Engineer: This site on the Halolamina pyrimidine (deoxy)nucleoside triphosphate pyrophosphohydrolase mixes acidic loops with exposed nonpolar side chains. A nanobody has to cover the greasy patches without stranding carboxylates away from water.

The target sequence is: MSRQFAVTQKAVLFGPERRLLLLENEAGVWELPGGQLHTGEQPVPGLQRAIRETTGLDASVDGPILNSAWEIDEGGAFAAVYRARSPTEQATLAGDHVRAVWLAPDEALERDLNSTQKRAIELAGDS

The starting nanobody, numbered sequentially like the target, is: QVQLQESGGGLVQAGGSLRLSCTTSGFTFSDGALSWFRQAPGEEREFVGAIIPKYDGTYYADSVKGRFTISRDNAKNTFYLQMNSLKTEDTAVYYCAAGGLRSRRIRRPESYDYWGQGTQVTVSS

Predicted starting complex, target first:
Amino acid sequence: MSRQFAVTQKAVLFGPERRLLLLENEAGVWELPGGQLHTGEQPVPGLQRAIRETTGLDASVDGPILNSAWEIDEGGAFAAVYRARSPTEQATLAGDHVRAVWLAPDEALERDLNSTQKRAIELAGDS
Amino acid sequence: QVQLQESGGGLVQAGGSLRLSCTTSGFTFSDGALSWFRQAPGEEREFVGAIIPKYDGTYYADSVKGRFTISRDNAKNTFYLQMNSLKTEDTAVYYCAAGGLRSRRIRRPESYDYWGQGTQVTVSS
């Protein structure tokens, strides 16, 4: 039987001062901003919607940096990570996130992020 | 009803390796966190590490980073703690635990609703 993947999109989202945004969720885990892609959405508009819904920020999204997939229960997840830019650091949190911080890439890499997100931060910092 | 069963504990020399297994039943991985804790005599239970399958993330206490690795086998409903470069300070009863993600701090024992019975790990010098 064929299994299906939920598609999640994340952004290494830089503000105007060369810091990137991390969010802490209710589990106490840090993650890049983003969300699931909805049916009927194209990737970039979907990521921009997810960032706006969770942070209130209007992001300019560049191309993807990397992707990854893994199995969960009877299905899986696919994640794509993009480089993006915000004109401001003034985020207004909504949904399941309890804190937001803007960090230099080296500081962000010290947080408890999964390996895919850390690699994406490293790659985005090379530009 | 969720059940957790640890296995793989035992006696090992310092510098050695050991792999613990936790087999789960009745637990839905997509909504949960799975963790290892340990307790030495006279001590509080100490966080060792966790895996959150939804995030494809593993998280570790500072004292074990670089030496311990958590992984899972989705098909077998099992997650593992690979312990390398073991030290006498790692001697403890190791427990696996499972809980939901909502409004929980993964490093705190209170965040976990289900616990195994524990397996003894003894590291001799």

Analyst: Every structure and binding effect we discuss is computed rather than measured.

Engineer: What does S103V, in the binder's CDR3, do to binding?

Analyst: Predicted binding is about the same. Serine hydrogen-bonds to target E26, while valine only grazes target E26 and A27, so that bond seems dispensable. The starting sequence remains the working design.

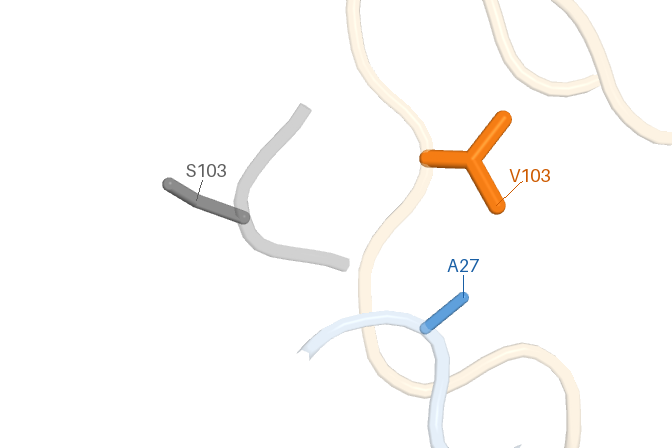
S103V near target A27, with the old binder laid onto the new pose, the old side chain gray, the new one orange and the target blue. Each close-up shows one of several predicted models, with close polar atoms joined by dashes; the text goes by what most predictions agree on, which may be fewer bonds.

Engineer: Would D56W in CDR2 hurt the binder's grip?

Analyst: Yes, it is predicted to weaken it greatly. Aspartate rests against target W70, and with tryptophan the binder has no reliable placement. Bulk or lost charge could be responsible, so we keep aspartate.

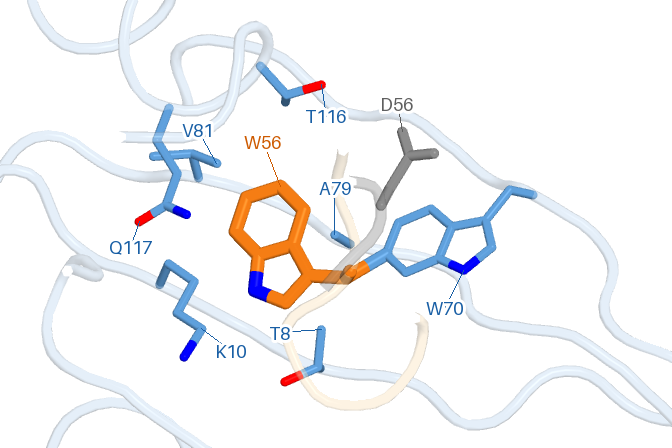
D56W with target residues including K10, W70 and T116.

Engineer: Is S30D in CDR1 beneficial, detrimental or neutral?

Analyst: Detrimental in the prediction, so serine stays. It hydrogen-bonds to target D73 through both backbone and side chain. Aspartate loses those bonds and lies against target E74, close to D73, where like charges probably repel. Binder N74 also loses its hold on target I72 and D73.

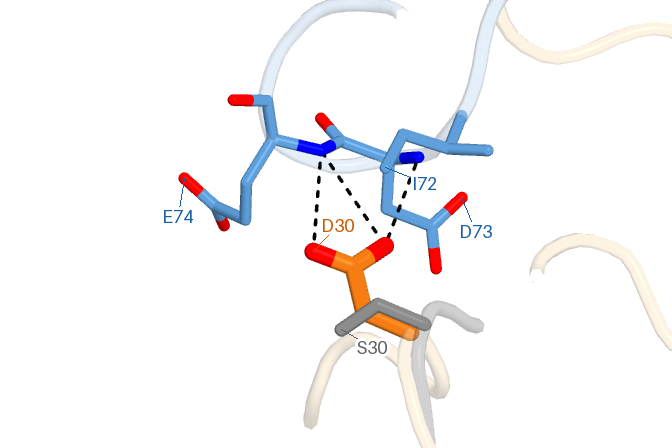
S30D beside target I72, D73 and E74.

Engineer: How does S103T affect binding?

Analyst: Computed binding is essentially unchanged, and the swap is set aside. Threonine retains a hydroxyl but only brushes target E26, again suggesting that serine's hydrogen bond contributes little.

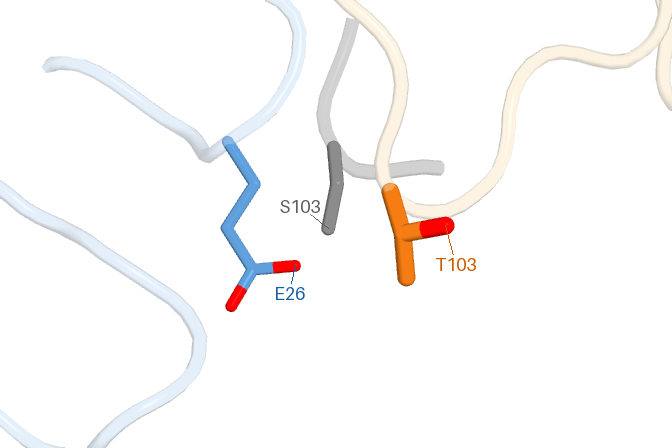
S103T beside target E26.

Engineer: Would Y59H in CDR2 weaken binding?

Analyst: Yes, the predicted loss is large. Tyrosine lies against target V29 and D112, whereas the histidine variant finds no dependable pose. The smaller, more polar ring may cover that surface poorly.

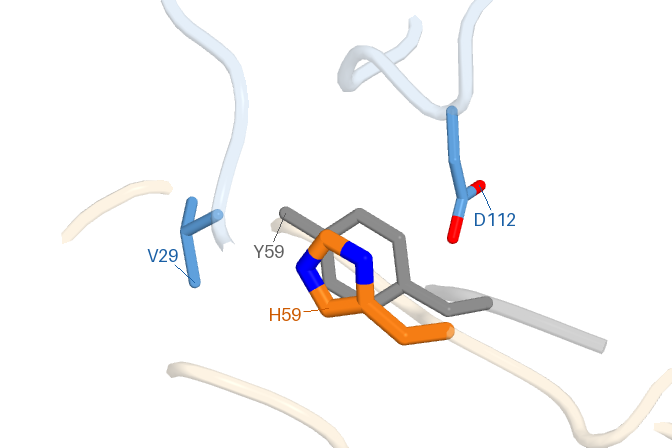
Y59H with target V29 and D112.

Engineer: How would you label P53V, also in CDR2?

Analyst: Neutral, as modelled. Valine preserves the backbone hydrogen bond to target W70 and adds packing against target I72, but binder N74 loses contact with target I72 and D73. Gains and losses may cancel, and we keep proline.

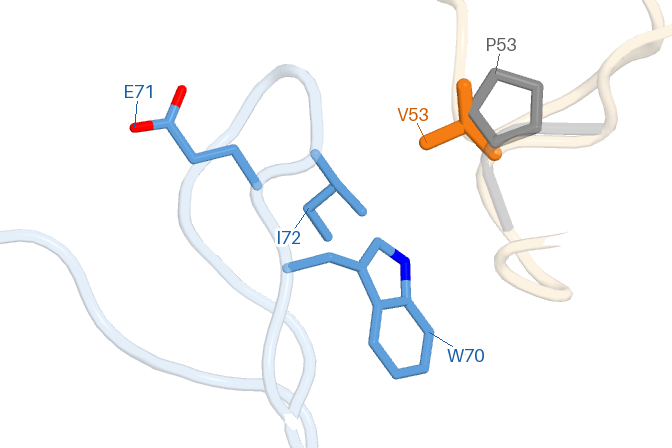
P53V alongside target W70, E71 and I72.

Engineer: What is the impact of Y59D together with S103P?

Analyst: Predicted binding falls sharply. The pair removes the ring lying on target V29 and D112 and the hydroxyl bonded to target E26, leaving no trustworthy pose. Aspartate might repel target D112, and proline might distort CDR3, but this variant cannot separate them.

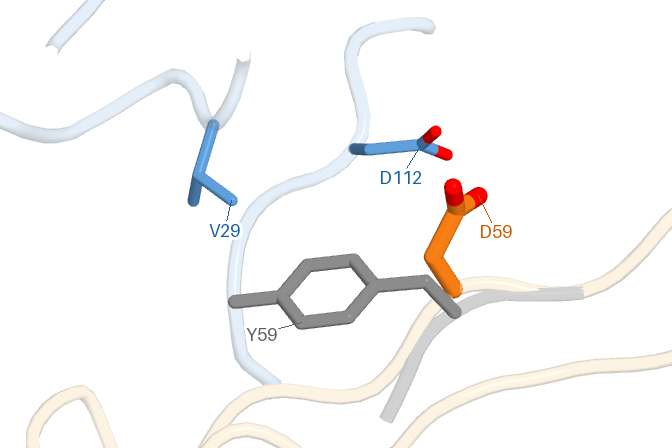
Y59D near target V29 and D112, with the variant laid onto the earlier design's pose.

Engineer: Would Y59K loosen the grip?

Analyst: Yes, weaker binding is expected. Lysine could in principle pair with target D112, but no convincing arrangement replaces tyrosine's packing there and on target V29. Taken with histidine, this suggests that the broad ring matters more than charge.

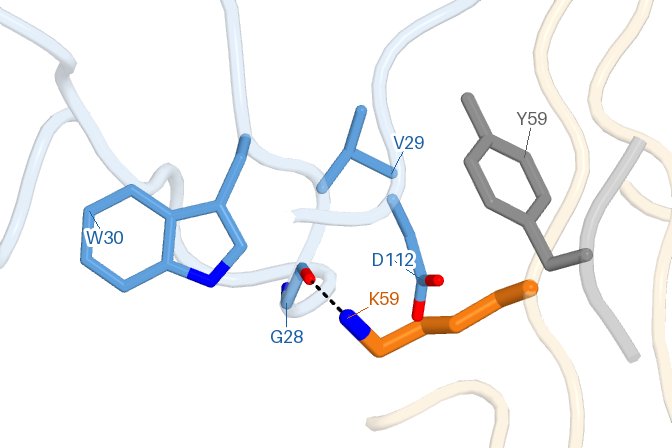
Y59K with target G28, V29, W30 and D112.

Engineer: Is D56L helpful, harmful or neutral?

Analyst: Very harmful, by prediction. Leucine might seem a natural neighbour for target W70, where aspartate sits, yet the binder's position becomes uncertain. A nonpolar side chain apparently cannot do aspartate's job.

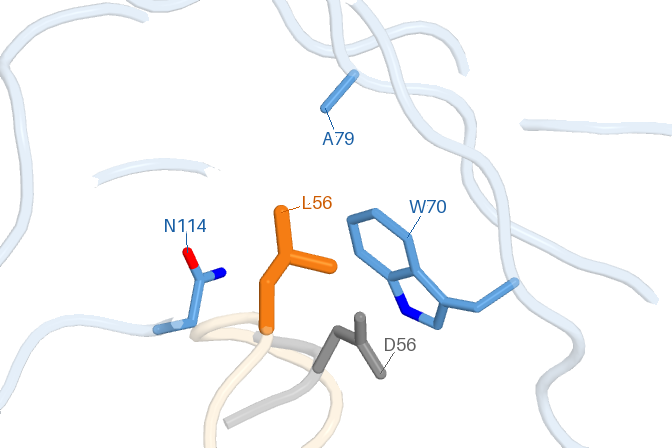
D56L near target W70, A79 and N114, with the variant laid onto the earlier design's pose.

Engineer: And what does D56S do?

Analyst: Modelled binding drops steeply. Aspartate's contact with target W70 again gives way to an unresolved pose. Serine is small and polar, so excess bulk cannot explain all the losses here.

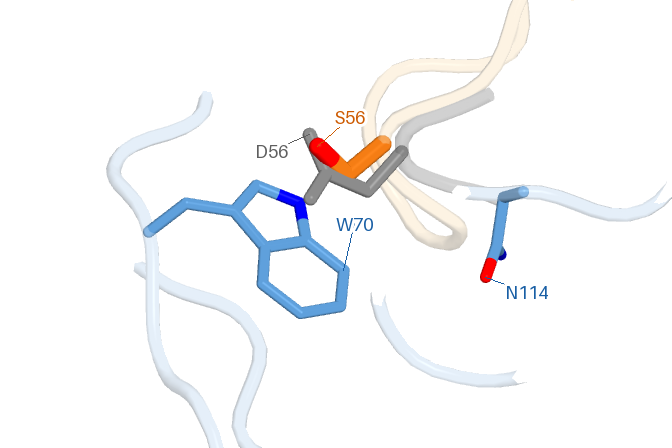
D56S with target W70 and N114.

Engineer: Would F29L in CDR1, combined with D56N, hurt?

Analyst: Yes, the pair is predicted to bind less well. Asparagine keeps the packing on target W70, but leucine scarcely reaches target D73, where phenylalanine makes a backbone hydrogen bond. Binder S30 and N74 also lose hydrogen bonding to that residue. Neither swap can be blamed alone, and neither is kept.

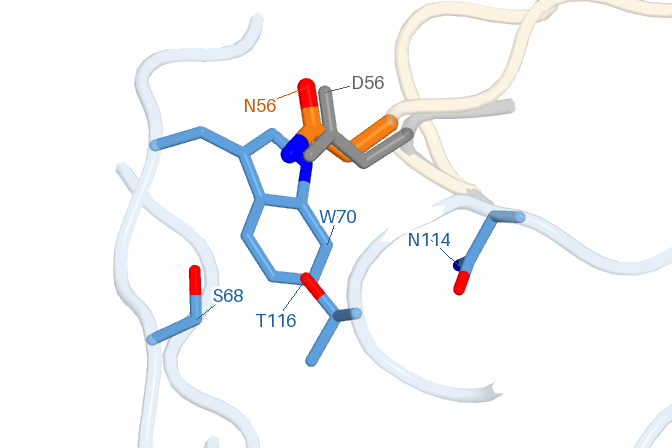
D56N among target S68, W70, N114 and T116.

Engineer: Which label fits D56P with I106N in CDR3?

Analyst: Strongly detrimental, as computed. In the working design, aspartate meets target W70, while isoleucine covers target A27 and V29 and bonds to the A27 backbone. The variant has no credible pose, so contacts cannot tell us which swap costs more.

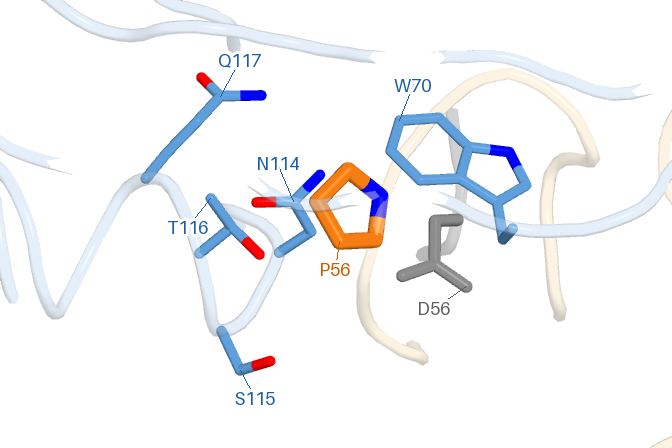
D56P near target W70, N114 and T116, with the variant laid onto the earlier design's pose.

Engineer: What happens to binding with S103R?

Analyst: Predicted binding increases, and this becomes the working design. A backbone hydrogen bond to target E26 replaces serine's side-chain bond, while some packing is lost elsewhere. Positive charge may suit this acidic loop, but arginine shows no salt bridge, so the contacts do not fully explain the gain.

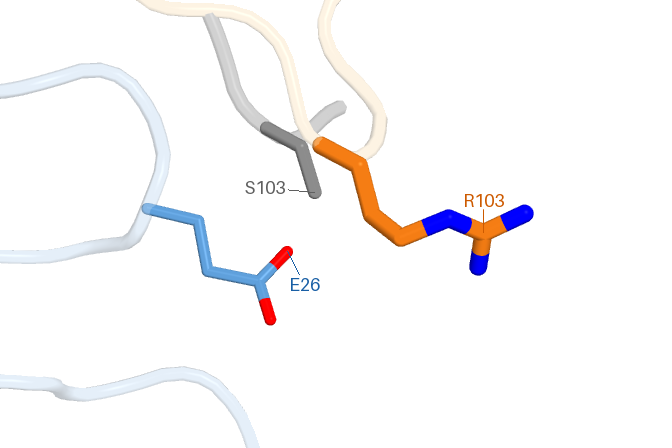
S103R beside target E26.

Engineer: Would adding I106Y hurt the grip?

Analyst: No, it is predicted to improve it, and the swap carries forward. Tyrosine keeps the backbone bond to target A27 and the packing on V29, and extends onto target G28. A flat ring plausibly fits well over glycine, which has no side chain. Binder T28 and L101 gain contacts, though binder S30, Y59 and R72 lose some.

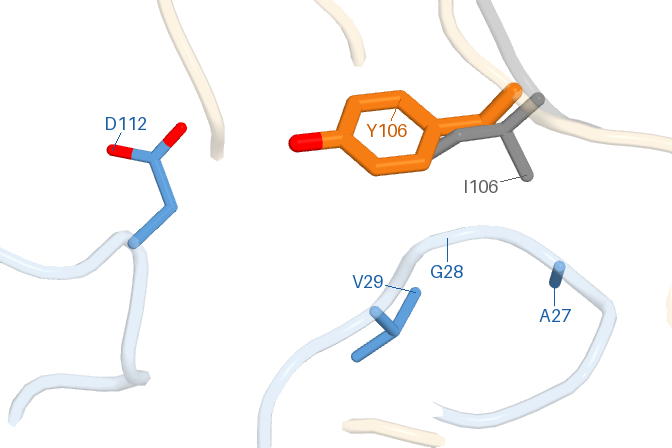
I106Y with target A27, G28, V29 and D112.

Engineer: Are T28R and S30G together in CDR1 beneficial, detrimental or neutral?

Analyst: Beneficial in the prediction, so both are kept. Arginine retains threonine's packing on target D73 and adds a salt bridge to target E74. Glycine preserves serine's backbone bond to target D73, and binder Y59 regains target V29. The salt bridge is a plausible cause, but no variant isolates either swap.

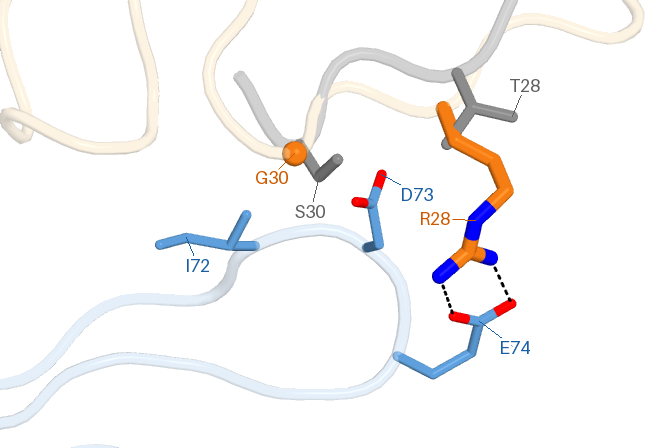
T28R and S30G beside target I72, D73 and E74.

Engineer: Which design is best overall?

Analyst: The one carrying T28R, S30G, S103R and I106Y. Its predicted binding is far better than the starting design's, and its interface is modelled with confidence.

Its sequence is: QVQLQESGGGLVQAGGSLRLSCTTSGFRFGDGALSWFRQAPGEEREFVGAIIPKYDGTYYADSVKGRFTISRDNAKNTFYLQMNSLKTEDTAVYYCAAGGLRRRRYRRPESYDYWGQGTQVTVSS

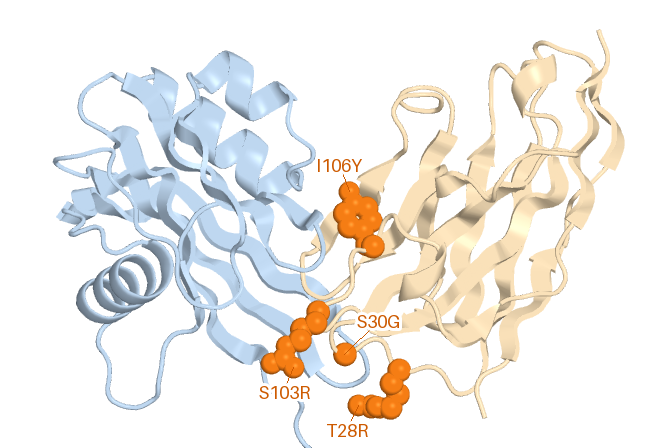
The whole final complex, with the target pale blue, the binder pale orange and the changed side chains as orange spheres.

Engineer: So what does this target want from a binder?

Analyst: The predictions favor positive charge facing its acidic residues. Binder R28 pairs with target E74, binder R105 with target E24, and binder K65 and R107 with target D112. Arginine is also favored at binder position 103, although it has no direct contact in the final complex.

They favor tyrosine at binder positions 59 and 106, joining binder Y55 around target V29, and aspartate at binder position 56, against target W70. Backbone hydrogen bonds tie binder F29 and G30 to target D73, binder P53 to target W70, and binder Y106 to target A27.

The predictions argue against an acidic side chain at binder position 30, and against replacing binder D56 or Y59, even with residues that look complementary on paper.